Side-chain changes in a minibinder against an HD-GYP domain-containing protein

The target is an HD-GYP domain-containing protein from Bacillota, represented by this sequence: MPYFINHCENVASYAVSMQGAVFDSALFMAGLFHDLGKMRIPYSILETRGVLTAEEYEVVKKHSHYGSWMLDKRSYSDKIIRAVLHHHERWDGNGYPGGLKGENIPLYSRILAVADSFDAMTAGRPYRRPLSQDAALAEIAVNAGTQFDPNVVEMFLLQMKQKGCRCS

The starting design is a 75-residue minibinder: MTSEEKQILLGKLFFRELIKLASKYRKEKNYYDVLDGIYAAFFGEKYKPKSKSKEALEAVKKAKEIRKRIKKEVK

Predicted structure:
């Protein structure tokens, strides 16, 4: 569970860092809750250490639907609900659950896709070595225009470069 | 602490406690009823849990206590 909580908090932080000076609380909450639906995926499937079967993978994919259902509509806008529902859409239209393409994908979802992928590559996980920050950024850049919105990738690369410059 | 910093902290604390509490029931036969009860207790009166089980009622009670504690601590 610490990896799950840390992942969600990191994604929220990365996501809002792409949005300029004004804190976007809706985007933060969308990032924090983006994987909430995994609480409704059978635990045996989530703890599988090997390659998931195609059937098991279809079950895991439902977490985006489950997450959007679990959000409290009175406390959160449709913007947050749609962000969570579509955070696995691909810019090229080959994602899920809707197969949305390009700018038909909610902006928050496009931002979360980049933040989610970066954290997944750089964070420590049992049984998987993390990539360096530079290697993860290179992988994201190579997938601009396919998996990711190229404008969101550009914003993320700039933010991570500025953060690295401040370290000196 | 600014209002923004309080919102971030509250969001993180509720998320952490939701996941921690729900995870204790992860292997229970009635887990989904328990999860629905916890979620309703933390995040909104509009979501009505379907649960009638003892475990779900206990989890809801714990969730309400945790929510009250967090609101007092961040106040």
């Amino acid at each position: 569970m610490p990896y799950f909580i840390n992942h969600c908090e990191n994604v929220a932080s990365y996501a809002v860092s792409m949005q300029g000076a004004v804190f976007d609380s809706a985007l933060f909450m969308a990032g924090l809750f983006h994987d909430l639906g995994k609480m409704r995926i059978p635990y045996s499937i989530l703890e599988t250490r090997g390659v998931l079967t195609a059937e098991e993978y279809e079950v895991v994919k439902k977490h985006s639907h489950y997450g959007s259902w679990m959000l409290d509509k009175r406390s959160y806008s449709d913007k947050i609900i749609r962000a969570v529902l579509h955070h696995h859409e691909r810019w090229d239209g080959n994602g899920y659950p809707g197969g949305l393409k390009g700018e038909n994908i909610p902006l928050y979802s496009r931002i979360l896709a980049v933040a989610d992928s970066f954290d997944a590559m750089t964070a420590g996980r049992p049984y998987r070595r993390p990539l360096s920050q530079d290697a993860a950024l290179a992988e994201i850049a190579v997938n601009a225009g396919t998996q990711f919105d190229p404008n969101v990738v550009e914003m993320f690369l700039l933010q991570m470069k500025q953060k690295g410059c401040r370290c000196s | 602490m600014t209002s923004e910093e309080k919102q971030i902290l509250l969001g993180k604390l509720f998320f952490r406690e939701l996941i921690k509490l729900a995870s204790k029931y992860r292997k229970e036969k009635n887990y989904y009823d328990v999860l629905d009860g916890i979620y309703a207790a933390f995040f909104g009166e509009k979501y009505k849990p379907k649960s009638k089980s003892k475990e779900a009622l206990e989890a809801v009670k714990k969730a309400k206590e945790i929510r009250k504690r967090i609101k007092k601590e961040v106040k």

All structures and binding effects described here are computed predictions, and none has been measured.

The first round introduces Y39W, which is predicted to bind more strongly than the starting design. Tyr39, in the binder's second helix, rests against target Met70 and hydrogen-bonds to its backbone. Trp39 keeps both interactions and also reaches target Phe33, Leu36, Leu71 and Arg74, while binder Ile19 gains contact with target Met1. The larger ring probably covers this mostly hydrophobic patch more completely. Y39W is carried forward.

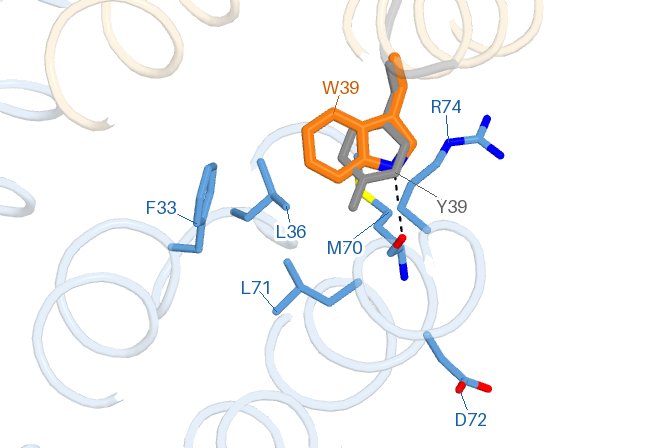
Y39W, with the old side chain in gray, the new one in orange and target residues in blue, including Phe33, Leu36, Met70, Leu71 and Arg74. These views use one predicted model apiece and draw its polar contacts as dashes; the text goes by what most predictions agree on, which may be fewer bonds.

Once D36M is added, predicted affinity falls below that of the best design so far. Asp36, in the binder's second helix, forms a salt bridge with target Arg40, whereas methionine finds no stable partner on the target. Giving up a charge pair with nothing in return is the likely cost, and Asp36 stays.

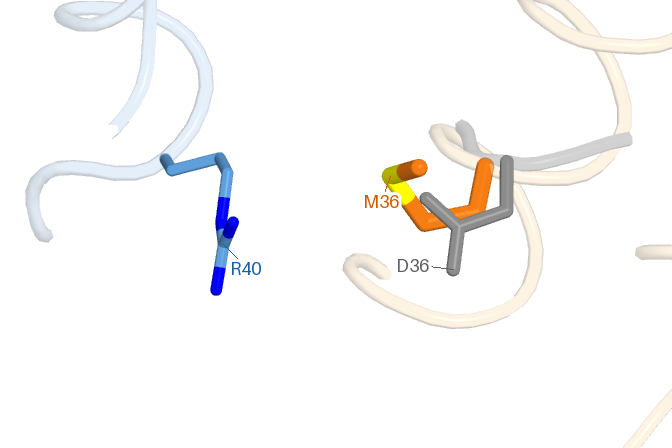
D36M on the binder, shown with target Arg40.

If Y32K is applied instead, binding is expected to go down. Tyr32, also in the binder's second helix, lies against target Arg40 and hydrogen-bonds to its backbone. Lysine still touches Arg40, but lacks the hydrogen bond and brings a positive charge near both that residue and target Lys73, which suggests repulsion. Binder Lys27 also loses contact with target Tyr43. The change is dropped.

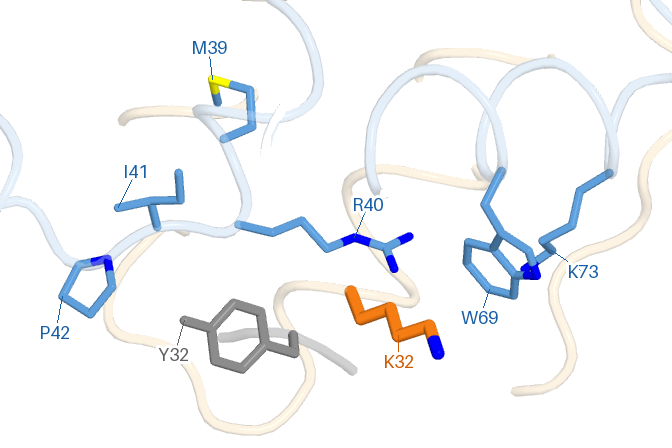
Y32K and the surrounding target residues, including Arg40, Trp69 and Lys73.

The binder with I19V matches the best design so far in predicted binding. Ile19, in the binder's first helix, touches target Met1, Phe4, Ile5 and Met39. The shorter valine retains only Phe4 and Ile5, but neighboring binder Leu18 takes up contact with Met39, perhaps making up for the missing carbon. The design keeps Ile19.

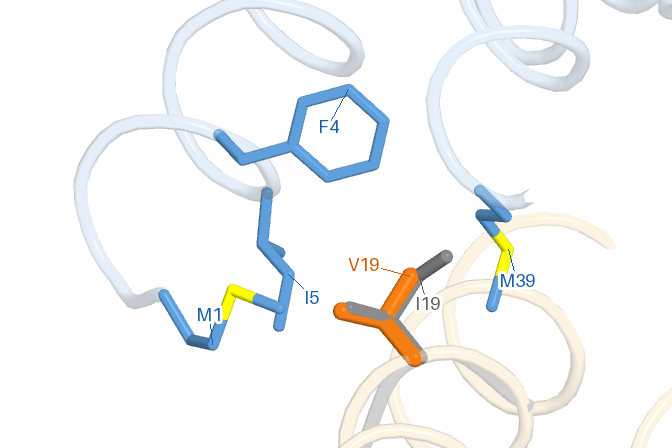
I19V with target Met1, Phe4, Ile5 and Met39.

With E45K in place, the modelled binder holds the target less well. Glu45, in a binder loop, forms a salt bridge with target Arg74. Lysine lies against target Arg74 and Tyr76 but cannot make that bridge. Binder Phe43 also leaves these two residues for target Phe33, and binder Phe15 loses target Ile5. A positive charge beside the arginine may therefore disturb the fit beyond the loop itself. The change is not kept.

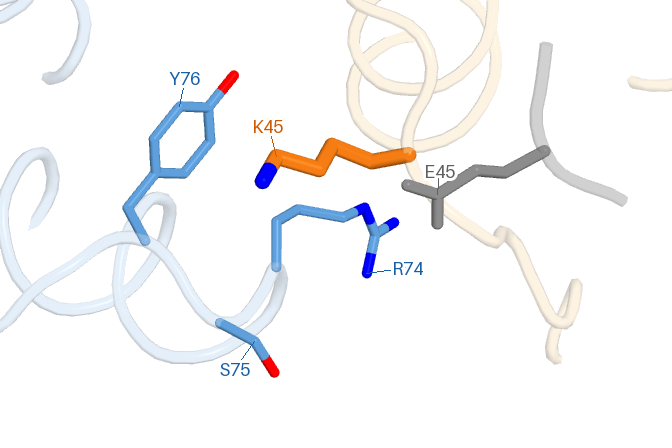
E45K with target Arg74, Ser75 and Tyr76, the old binder superimposed on the new pose.

Against the best design so far, F43H gives stronger predicted binding. Phe43, in the binder's second helix, sits against target Arg74 and Tyr76. Histidine preserves both contacts and adds a hydrogen bond to Tyr76, so the gain plausibly comes from a flat ring that also offers polar atoms. Elsewhere, binder Tyr31 and Leu35 pick up contacts with target Met39 and Met70, respectively. F43H is carried forward alongside Y39W.

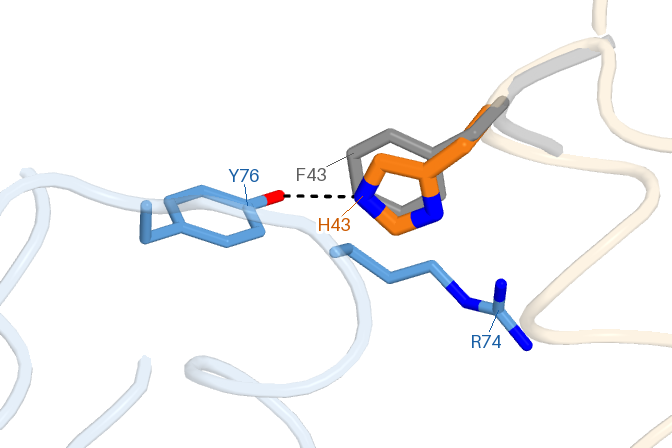
F43H with target Arg74 and Tyr76.

Once H43E is in the sequence, computed affinity is lower. Glutamate still touches and hydrogen-bonds to target Tyr76, but loses contact with target Arg74 despite its complementary charge. Binder Glu45 no longer rests against Arg74, and binder Lys27 parts from target Tyr43. The hydrogen bond alone seems insufficient without a ring to lie against the arginine. His43 stays.

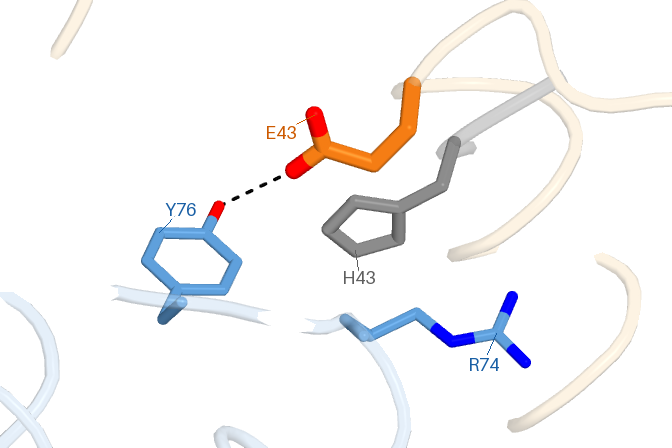
H43E with target Arg74 and Tyr76.

If S23K is applied, binding is predicted to stay flat. Ser23, in the binder's first helix, only grazes target Met1 and Met39. The longer lysine makes fuller contact with Met1, while binder Leu35 loses its contact with target Met70. These differences may cancel or simply matter little, and the serine remains.

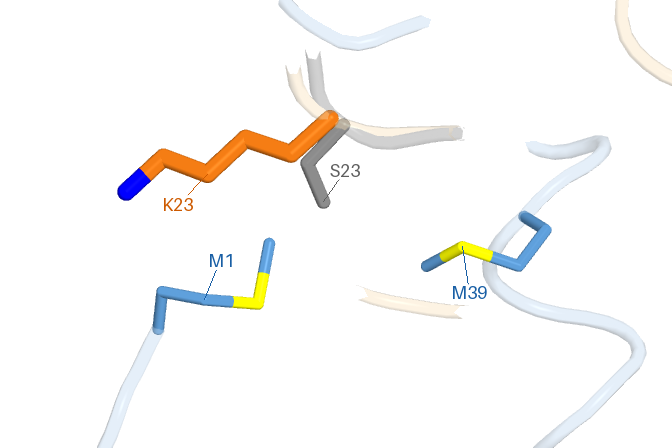
S23K with target Met1 and Met39.

The binder with A40D is predicted to perform about as well as the best design so far. Ala40, in the binder's second helix, scarcely reaches target Arg74. Aspartate forms a salt bridge with that arginine, but binder Glu45 loses its own. One acidic partner appears to replace another without net benefit, and the change is set aside.

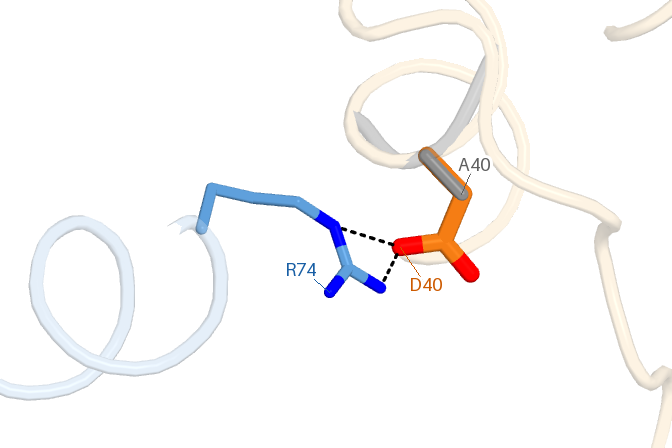
A40D beside target Arg74.

With K12I in place, the binder is expected to hold the target about equally well. Lys12, in the binder's first helix, contacts target Glu9 and Phe28, and isoleucine keeps only Phe28. Binder Glu4 trades target Phe23 for a hydrogen bond to target Ser25, which binder Ile8 now touches too, while binder Tyr31 no longer rests on target Met39. The gains and losses seem to balance, and Lys12 is retained.

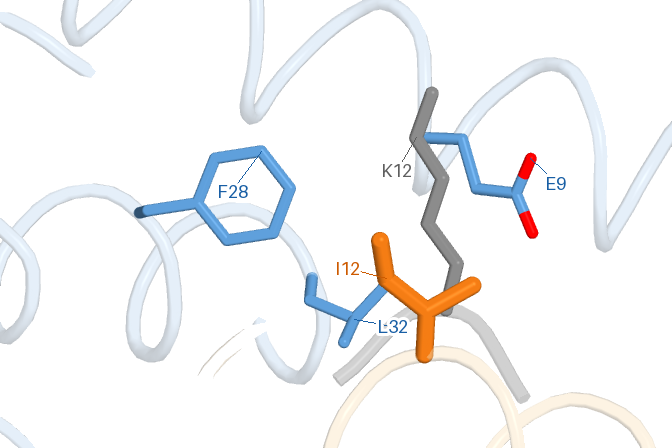
K12I with target Glu9, Phe28 and Leu32.

Compared with the best design so far, Y32N is equivalent in predicted binding. Asparagine only brushes target Arg40 and lacks the tyrosine's hydrogen bond to its backbone. Binder Leu35 gains contact with Arg40, while binder Lys27 loses target Tyr43. Since the ring and its hydrogen bond can go at no clear cost, the earlier Y32K penalty more likely reflects the added positive charge. Tyr32 stays.

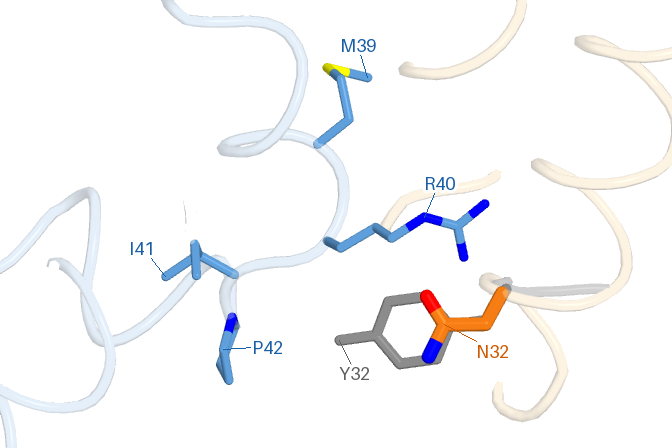
Y32N with target Met39, Arg40, Ile41 and Pro42.

Once D36M is introduced again, now in the design carrying His43, predicted affinity is essentially unchanged. The salt bridge to target Arg40 disappears as before, but this time methionine settles against target Trp69 and Met70. These hydrophobic contacts may compensate, even though packing is lost between binder Lys27 and target Tyr43 and between binder Glu45 and target Arg74. The change is not adopted, but it shows that an outcome can depend on the surrounding sequence.

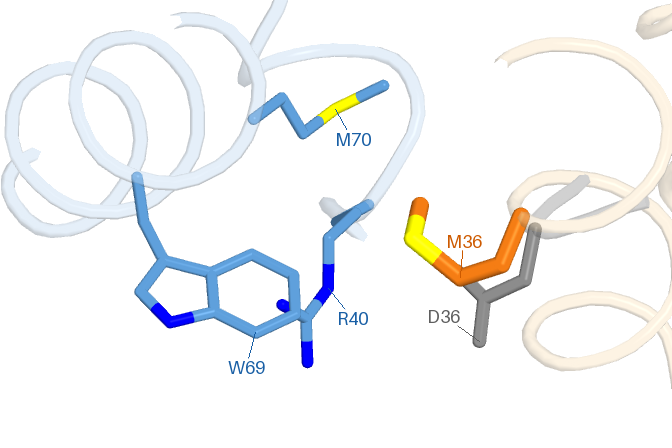
D36M with target Arg40, Trp69 and Met70.

If D36E is applied, modelled binding stays level. The longer acidic side chain gives up target Arg40 and forms salt bridges with target Lys73 and Arg74 instead. Together with the methionine rounds, this suggests that binder position 36 benefits from having a partner but does not need Arg40 in particular. Asp36 is kept.

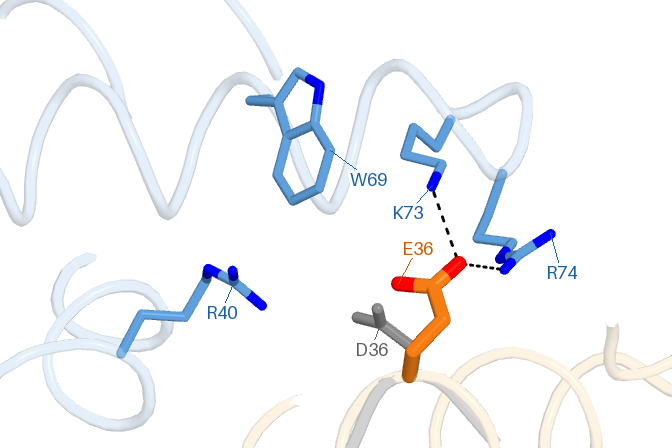
D36E with target Arg40, Trp69, Lys73 and Arg74.

The binder with I19K falls far short of the best design so far in predicted binding. Lysine keeps contact with target Ile5 and forms a salt bridge with target Glu9, but abandons target Met1, Phe4 and Met39. Binder Lys12, Phe15 and Tyr31 also lose packing against target Glu9, Phe4 and Met39, respectively. Since valine is tolerated here, the likely problem is a charge in a hydrophobic cluster, which the new salt bridge does not offset. The change is discarded.

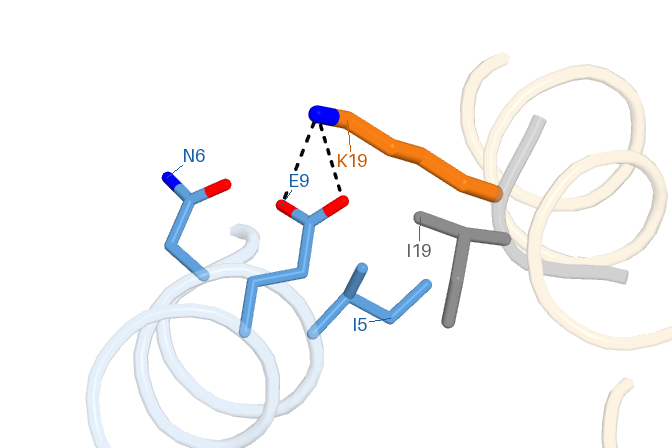
I19K with target Ile5, Asn6 and Glu9, the old binder superimposed on the new pose.

With E45S in place, the binder is predicted to engage the target much as before. Serine hardly reaches target Arg74, so the binder loop loses both its close contact and its salt bridge there. That bridge thus appears dispensable, and the E45K result is better attributed to introducing lysine than to removing glutamate. Glu45 remains.

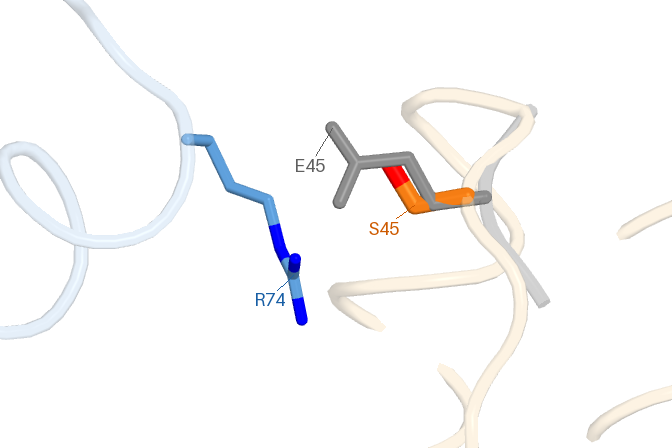
E45S beside target Arg74.

Set against the best design so far, Y31F gives equivalent computed binding. Tyr31, in the binder's second helix, leans on target Met39 and hydrogen-bonds to its backbone. Phenylalanine keeps the ring contact but has no hydroxyl for the bond, which therefore seems to contribute little. The tyrosine is retained.

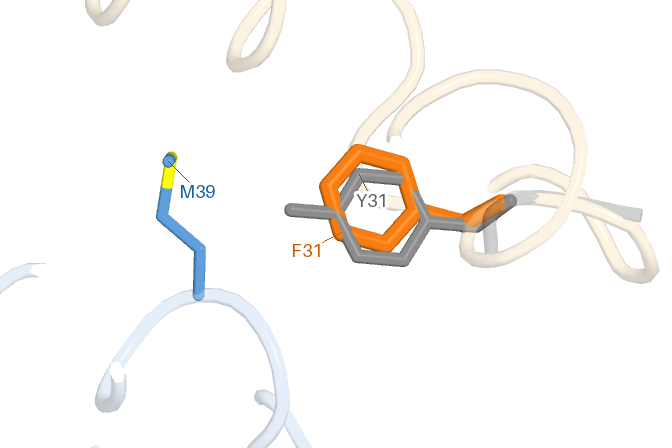
Y31F beside target Met39.

Once K12V is in the sequence, affinity is expected to be about the same. Like isoleucine, valine stays against target Phe28 and lets go of target Glu9. Binder Ile8 again gains target Ser25, and binder Glu4 again loses target Phe23. Both variants suggest that the lysine's charge is not essential here. The change is not carried forward.

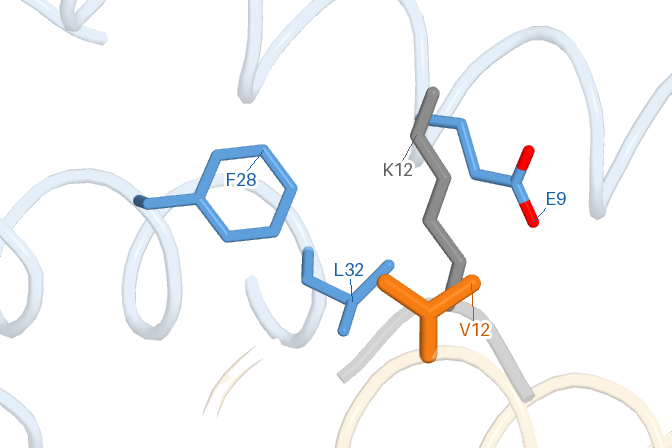
K12V with target Glu9, Phe28 and Leu32.

If I8R is applied, predicted binding holds steady. Ile8, in the binder's first helix, lies against target Phe23 and Phe28, and arginine maintains both contacts. The hydrocarbon part of its side chain may stand in for isoleucine while the charged end stays accessible to water. Ile8 is kept.

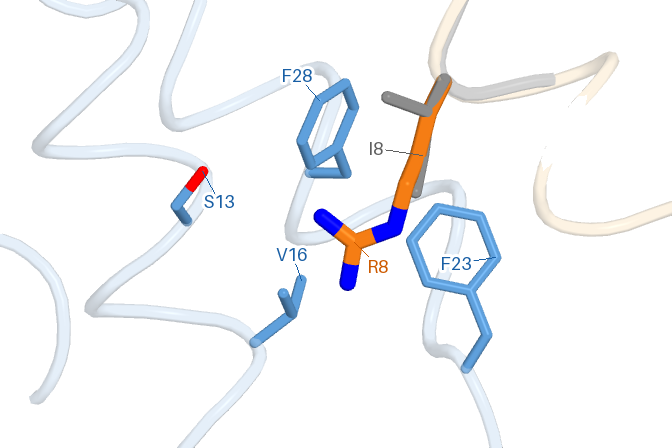
I8R with target Ser13, Val16, Phe23 and Phe28.

The best design overall carries Y39W/F43H. It is predicted to bind far better than the starting design, and its interface is modelled with confidence.

Its sequence is: MTSEEKQILLGKLFFRELIKLASKYRKEKNYYDVLDGIWAAFHGEKYKPKSKSKEALEAVKKAKEIRKRIKKEVK

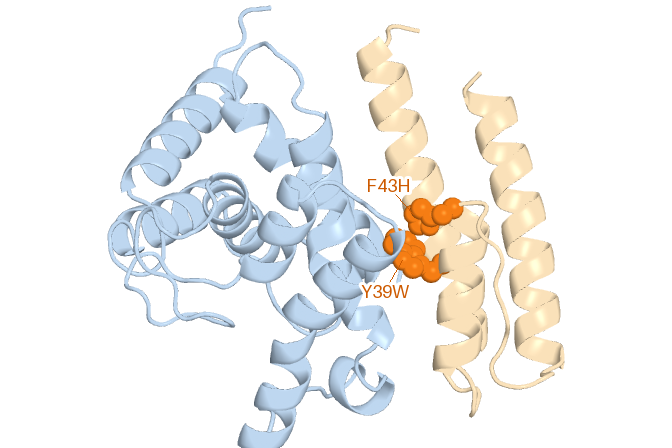
The whole final complex, with the target in pale blue, the binder in pale orange and the side chains changed by Y39W/F43H as orange spheres.

For this target, the predictions favor broad hydrophobic contact, with rings at two positions in the binder's second helix. Position 39 does better with tryptophan than with tyrosine, and in the final design it spans target Leu36, Met70, Leu71, Arg74 and Tyr76 while hydrogen-bonding to the Met70 backbone. Position 43 favors histidine, which combines contact with target Arg74 and a hydrogen bond to target Tyr76, whereas phenylalanine and glutamate each supply only one of these. In the binder's first helix, position 19 calls for a nonpolar side chain, isoleucine or valine, against target Phe4 and Ile5.

Other parts of the modelled interface are untested by any change. Binder Phe15 sits among target Phe4, Ile5, Cys8, Leu32 and Phe33, binder Arg16 pairs with target Glu9, and binder Arg26 hydrogen-bonds to the backbone of target Lys38, Met39 and Ile41. Binder positions 8, 12, 23, 31 and 40 accept the alternatives tried without predicted gain, as do positions 32 and 45 when given asparagine and serine, respectively. Binder position 36 appears to accept either an acid or a methionine, provided the side chain finds a partner.

The predictions argue most strongly against lysine at binder position 19, and also against it at positions 32 and 45, which face the target's basic Arg40, Lys73 and Arg74. No added salt bridge improves predicted binding in these rounds. What the predictions favor is a side chain that keeps the existing packing and builds on it.